# Designing a minibinder for the exodeoxyribonuclease VII small subunit

A helical protein surface poses a chemical problem: its oily side chains are best shielded from water, while the polar and charged groups beside them need water or a suitable partner. Here the surface belongs to the exodeoxyribonuclease VII small subunit of a Bdellovibrionales bacterium, and the binder has 73 residues. All structures and effects on binding below come from computation, not experiment.

Target: MAQAAKKDASFEKNFQMLEKLSNELQDNKVSIDELVPRIKEALGAIKVCKNVLKQTKSQLSEIGREFEEIETEFDSEEDNVEE

Starting binder: SKKVEKAVKKAEKLKKKYKKKAKKEKKKKSLEISGLAIPILDIALALARRFPELFLEVAEELFEIVEELEEEE

Here is the predicted structure of the unmutated complex.
């Protein structure tokens, strides 16, 4: 729970930063001198978001394998008991 | 230039693709990796409008990141 909430907060913060930069670029609020540092920050934010999603996908795959193990074992026992 | 035009058209096509994909995935109420692709492509398109030379420098990297997201789905 706490670990999942931490991942969500990190993703959300970085996702909002990406949206903010996109909006500021559209509004001509980013000078050329600031642009390269801002793009580097954006690339870092993209990496964080990508890593969170990759870890989430990996965790879901692990849960899926564990669920499949439980379902297989449960189905065998349930089939024998069920009327 | 023609290089910028090609990259802009690619970014626009990808953005349309992932917007359509994100709408379908929203119905499933699942975590959607494709949702991250949209702001990346929005940044790329915004750069192309105002800073086309910088856009060309980072476009391939941004496109590769989007492709990696699709493969991880």
């Amino acid at each position: 729970m706490a670990q999942a909430a931490k991942k969500d907060a990190s993703f959300e913060k970085n996702f909002q930063m990406l949206e903010k930069l996109s909006n500021e670029l559209q509004d001509n609020k980013v000078s050329i001198d600031e642009l390269v540092p801002r793009i580097k920050e954006a690339l870092g934010a993209i990496k964080v978001c990508k890593n969170v999603l990759k870890q989430t996908k990996s965790q879901l795959s692990e849960i899926g394998r564990e669920f499949e193990e439980i379902e297989t074992e449960f189905d065998s026992e349930e089939d024998n008991v069920e009327e | 230039s023609k290089k910028v035009e090609k990259a802009v058209k690619k970014a626009e096509k990808l953005k349309k693709k992932y917007k359509k994909k994100a709408k379908k995935e929203k119905k499933k109420k699942s975590l959607e990796i494709s949702g991250l692709a949209i702001p990346i492509l929005d940044i790329a398109l915004a750069l192309a409008r105002r800073f086309p030379e910088l856009f060309l420098e980072v476009a391939e990297e941004l496109f590769e990141i989007v492709e990696e997201l699709e493969e991880e789905e």

The starting binder has no reliably predicted position on the target. Each candidate mutates the incumbent, the best binder so far.

## Candidate 1

Do tyrosine in place of Arg50 and arginine in place of Glu72 improve binding?

Prediction: No, they are roughly neutral. Helix 2 trades a positive charge for an aromatic ring and helix 3 reverses a charge, but the binder's position stays uncertain. The incumbent stands.

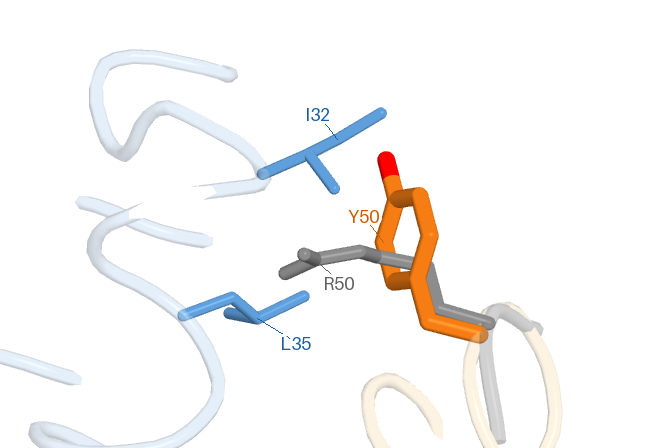
Tyrosine (orange) in place of Arg50 (gray), with target Ile32 and Leu35 (blue) and the old binder overlaid on the new pose. Throughout, dashed lines are the polar contacts of just the one model drawn; the discussion ignores those that don't recur across predictions.

## Candidate 2

Gain, loss or no change from glutamine in place of Val8, alanine in place of Leu14 and leucine in place of Ile40?

Prediction: Loss. The first two strip hydrophobic bulk from helix 1, which might loosen the binder's fold, though no dependable contacts support this. All three are dropped.

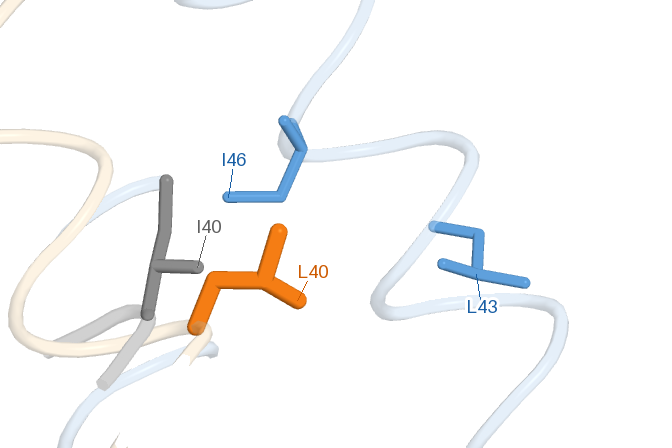
Leucine in place of Ile40, with target Leu43 and Ile46.

## Candidate 3

We need a binder at least as good as the incumbent. Do alanine in place of Leu31 and leucine in place of Glu73 clear that bar?

Prediction: Yes, they about match it. Helix 2 loses a large oily side chain and the chain's end gains one, with no clear docking. A tie leaves the incumbent in place.

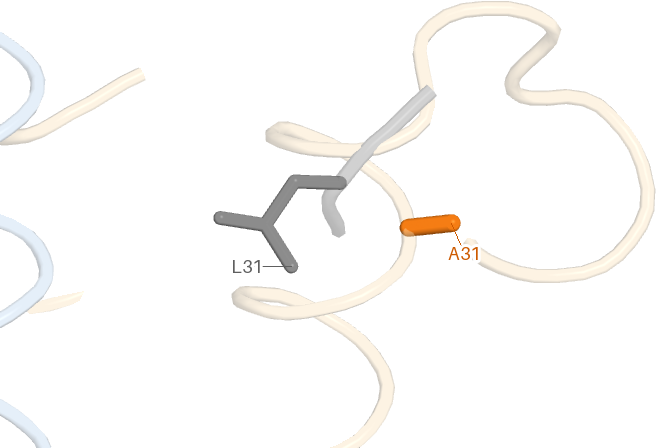
Alanine in place of Leu31, old binder overlaid, with no target residue close enough to draw.

## Candidate 4

Would phenylalanine in place of Glu72 and methionine in place of Glu73 improve, impair or maintain binding?

Prediction: They likely maintain it. Making both terminal acids hydrophobic does not settle the binder on the target, and neither mutation is kept.

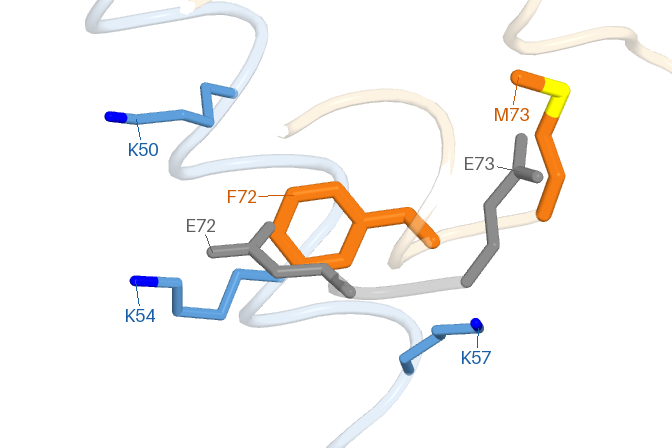
Phenylalanine and methionine in place of Glu72 and Glu73, with target Lys50, Lys54 and Lys57.

## Candidate 5

Do leucine in place of Phe51 and tyrosine in place of Glu73 strengthen binding?

Prediction: No, little changes. The loop after helix 2 stays hydrophobic and the terminus gains a ring, without a trustworthy interface emerging. The incumbent stays.

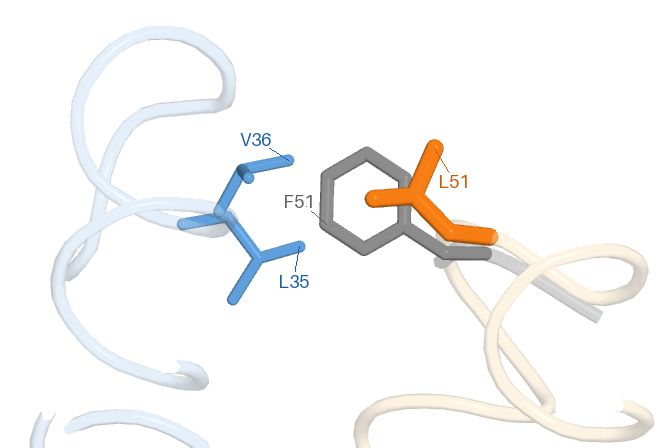
Leucine in place of Phe51, old binder overlaid, with target Leu35 and Val36.

## Candidate 6

Gain, loss or no change from lysine in place of both Glu32 and Arg50?

Prediction: No change. Helix 2 becomes more positive, but its placement remains unresolved, so the pair is set aside.

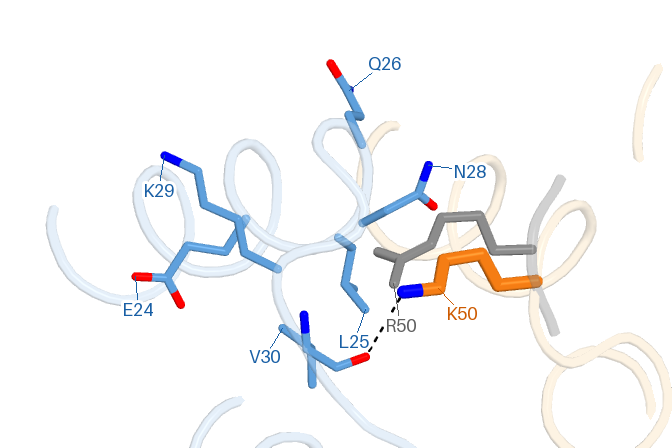
Lysine in place of Arg50, with target Leu25, Gln26 and Asn28.

## Candidate 7

With threonine in place of Asp42 and tryptophan in place of Ile43, is the binder at least the incumbent's equal?

Prediction: No, it falls short and is discarded. Tryptophan needs much more room on helix 2 than isoleucine, but without a credible pose, crowding is only a guess.

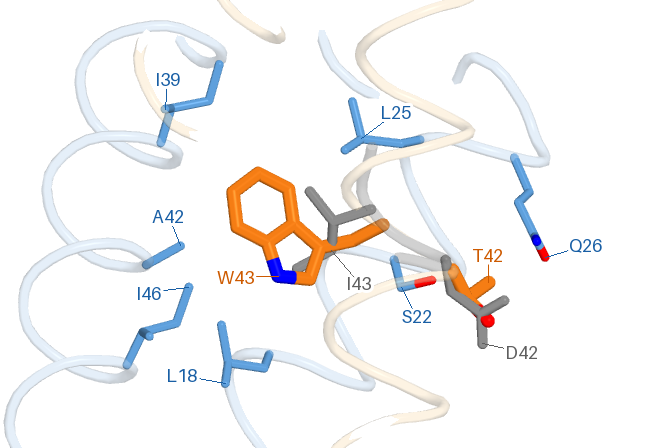
Threonine in place of Asp42 and tryptophan in place of Ile43, with target Leu18, Ser22 and Leu25.

## Candidate 8

Should valine in place of Leu36 and tryptophan in place of Pro39 improve, impair or maintain binding?

Prediction: They likely impair it. One side chain shrinks while another, a turn along helix 2, grows greatly. No reliable contacts show which matters, and both are dropped.

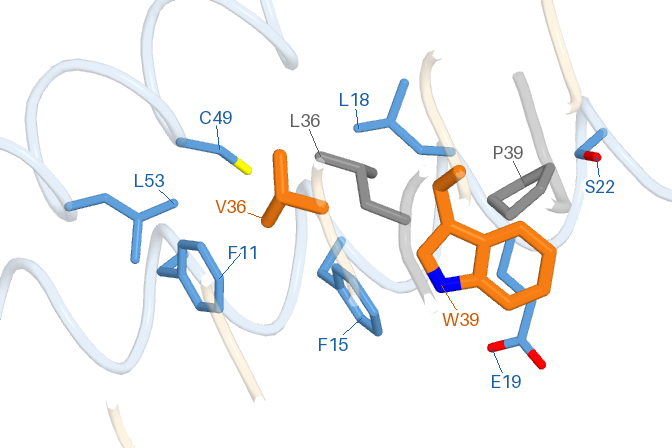
Valine in place of Leu36 and tryptophan in place of Pro39, with target Phe15, Leu18 and Leu53.

## Candidate 9

Do tyrosine in place of Leu31, aspartate in place of Phe51 and glutamine in place of Leu62 improve binding?

Prediction: No, they make it worse. The loop and helix 3 each exchange an oily group for a polar one, possibly costing packing, though the docking is too uncertain to tell. The incumbent holds.

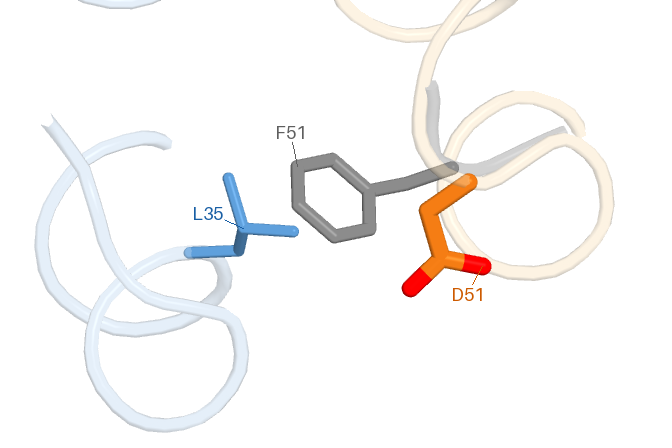
Aspartate in place of Phe51, old binder overlaid, with target Leu35.

## Candidate 10

Gain, loss or no change from isoleucine in place of Leu36, proline in place of Ile43 and phenylalanine in place of Glu61?

Prediction: Loss. Proline lacks a backbone hydrogen-bond donor and could distort helix 2, but it is one of three mutations in a binder with no settled position. None is kept.

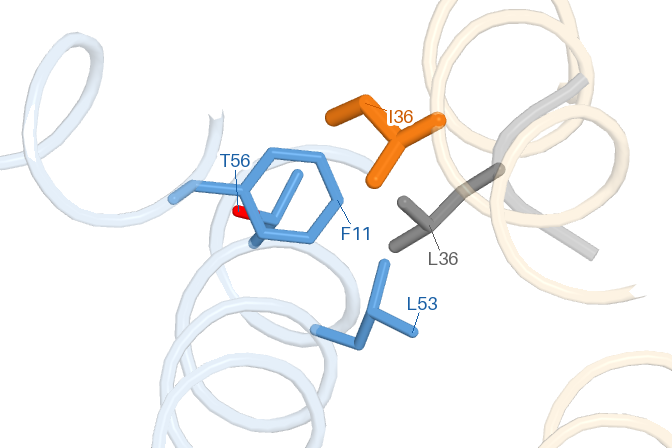
Isoleucine in place of Leu36, old binder overlaid, with target Phe11, Leu53 and Thr56.

## Candidate 11

Can asparagine in place of Leu36 and methionine in place of Arg50 at least match the incumbent?

Prediction: No, they fall short. Helix 2 turns polar at one spot and oily at another, with no firm contacts to explain the loss. The incumbent remains.

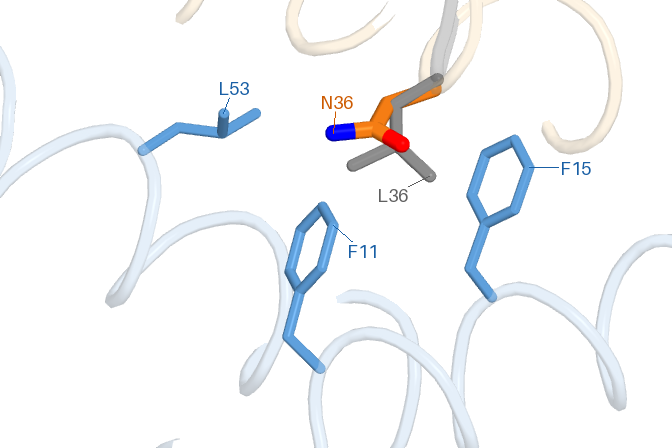
Asparagine in place of Leu36, old binder overlaid, with target Phe11, Phe15 and Leu53.

## Candidate 12

Would threonine in place of Gly35 and isoleucine in place of Glu73 raise, lower or maintain affinity?

Prediction: They likely maintain it. Helix 2 and the terminus each acquire a branched side chain, yet the pose stays doubtful. Neither is adopted.

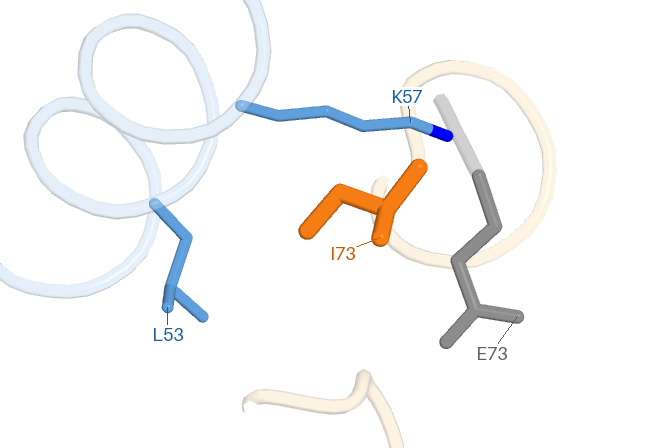
Isoleucine in place of Glu73, with target Leu53 and Lys57.

## Candidate 13

Do isoleucine in place of Leu47 and glutamine in place of Glu73 improve binding?

Prediction: No, they are about neutral. These mild changes reshape a helix 2 side chain and remove a terminal charge, leaving the docking undefined and the incumbent in place.

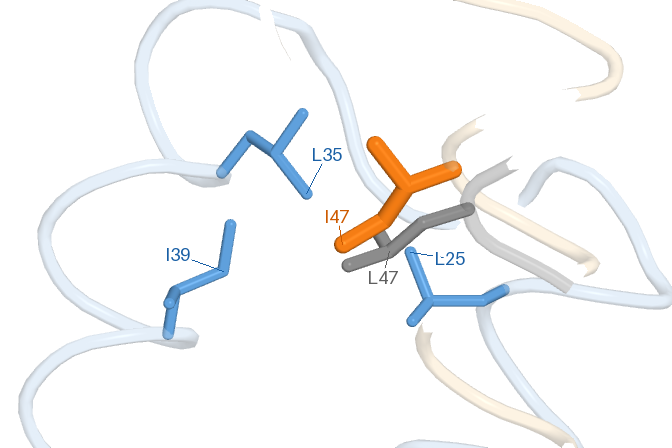
Isoleucine in place of Leu47, with target Leu25, Leu35 and Ile39.

## Candidate 14

Gain, loss or no change from phenylalanine in place of Leu36 and leucine in place of Glu72?

Prediction: Gain. A well-defined interface appears where there was none. On helix 2, Phe36 nestles among target Phe15, Leu18, Ile46, Cys49 and Leu53. On helix 3, Leu72 rests against target Leu53 and Lys54.

A broad ring plausibly fills this hydrophobic patch better than leucine, or than the valine, isoleucine and asparagine of earlier losing candidates. Leu72 may contribute too, and neither mutation is tested alone. This candidate becomes the incumbent.

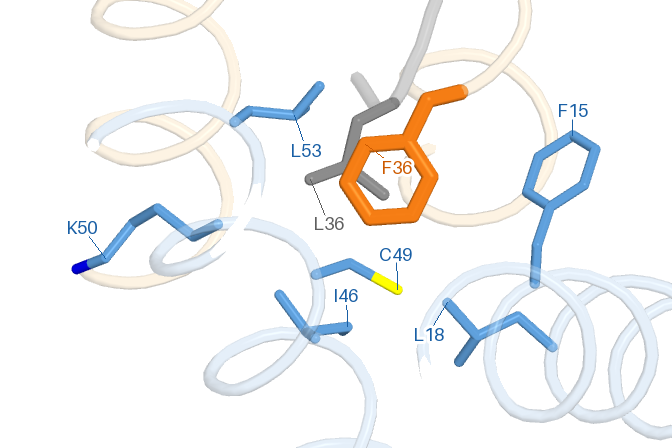
Phenylalanine in place of Leu36, with target Phe15, Leu18, Ile46, Cys49 and Leu53.

## Candidate 15

Do phenylalanine in place of Lys29, threonine in place of Ile65 and aspartate in place of Glu67 bring the binder at least level with the incumbent?

Prediction: Yes, and they surpass it. Lys29, on helix 2, has no lasting contact, whereas Phe29 lies against target Leu53, Thr56, Lys57 and Leu60. On helix 3, Thr65 keeps isoleucine's contact with target Ile46 but loses target Lys50, which the binder's Phe36 now touches. Position 67 makes no persistent contact either way.

The new ring, covering leucines and probably lysine's hydrocarbon stem, is the likeliest contributor, although its effect is not isolated. All three enter the incumbent.

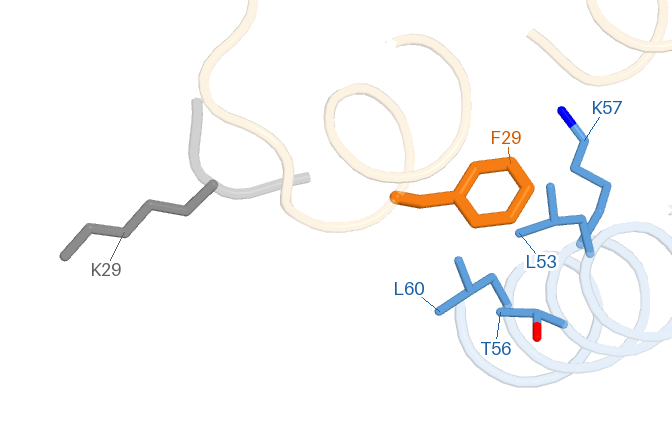
Phenylalanine in place of Lys29, old binder overlaid, with target Leu53, Thr56, Lys57 and Leu60.

## Candidate 16

Would valine in place of Pro39 and glutamine in place of Arg50 improve, impair or maintain binding?

Prediction: They likely improve it, by a large margin. Pro39 touches only target Glu19, while Val39 also reaches target Phe15 and Leu18. The binder's Ile43 picks up target Leu18 as well. Arg50 merely leans on target Asn28, whereas Gln50 hydrogen-bonds to it and to the backbone of target Leu25.

Removing proline may regularize helix 2, and valine may fit where the earlier tryptophan is too bulky. Glutamine's amide seems suited to this polar edge, although tyrosine, lysine and methionine were tried only in poorly docked binders. The two mutations share the credit and join the incumbent.

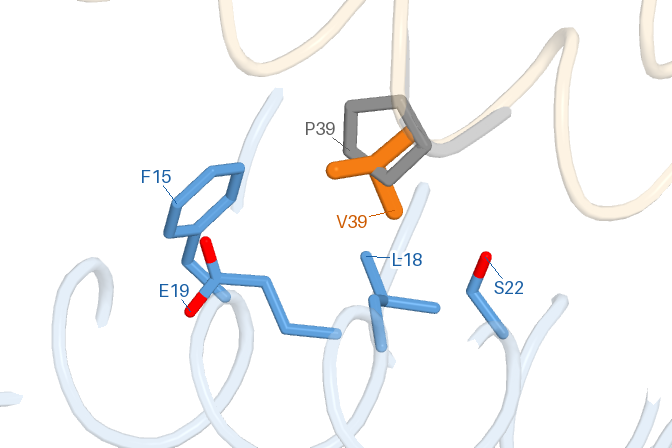
Valine in place of Pro39, with target Phe15, Leu18, Glu19 and Ser22.

## Candidate 17

Do leucine in place of Val4, lysine in place of Glu32 and lysine in place of Gly35 improve binding?

Prediction: No, they are roughly neutral. Position 4, on helix 1, makes no steady contact before or after. On helix 2, Lys32 retains glutamate's contact with target Phe11, adds target Leu53 and forms a salt bridge with target Asp8. Lys35 packs against target Phe15, which glycine only grazes.

The added contacts do not account for the tie; perhaps immobilizing flexible lysines costs as much as it earns. The incumbent stays.

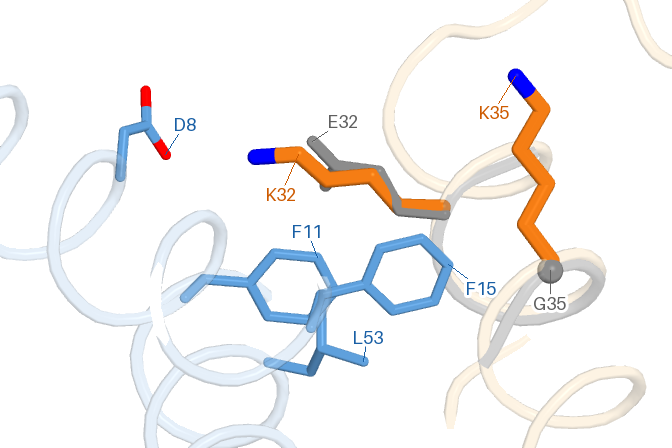
Lysine in place of both Glu32 and Gly35, with target Asp8, Phe11, Phe15 and Leu53.

## What this target wants

The best design is candidate 16, predicted to bind far better than the start, with a confidently modelled interface.

Final binder: SKKVEKAVKKAEKLKKKYKKKAKKEKKKFSLEISGFAIVILDIALALARQFPELFLEVAEELFETVDELEELE

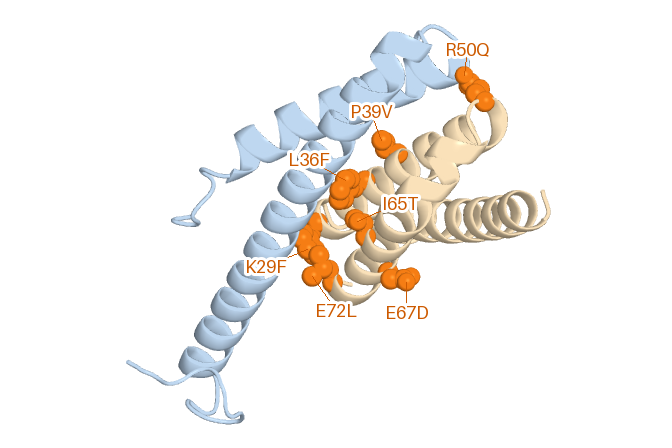
The final complex, with the target pale blue, the binder pale orange and side chains that differ from the start as orange spheres.

The predictions favor a hydrophobic face on binder helix 2. Aromatic rings at 29 and 36 cover the target's Leu53–Leu60 stretch and its Phe15, Leu18 and Ile46 patch, and compact aliphatic side chains at 39, 40 and 43 pack alongside. The binder's Leu47, Phe51 and Leu54 extend this cover over target Leu25, Ile32, Leu35 and Ile39.

At the edges, the models favor an amide at binder position 50 for target Asn28 and the Leu25 backbone. The binder's Glu68 forms salt bridges with target Lys50 and Lys54, while its Leu72 packs on target Leu53, Lys54 and Lys57 and makes a backbone hydrogen bond to Lys57.

The predictions argue against small or polar residues at binder position 36, proline or tryptophan at 39 or 43, and aspartate at 51, though each warning rests on combined mutations. Lysines at 32 and 35 bring no predicted benefit, even with more contacts.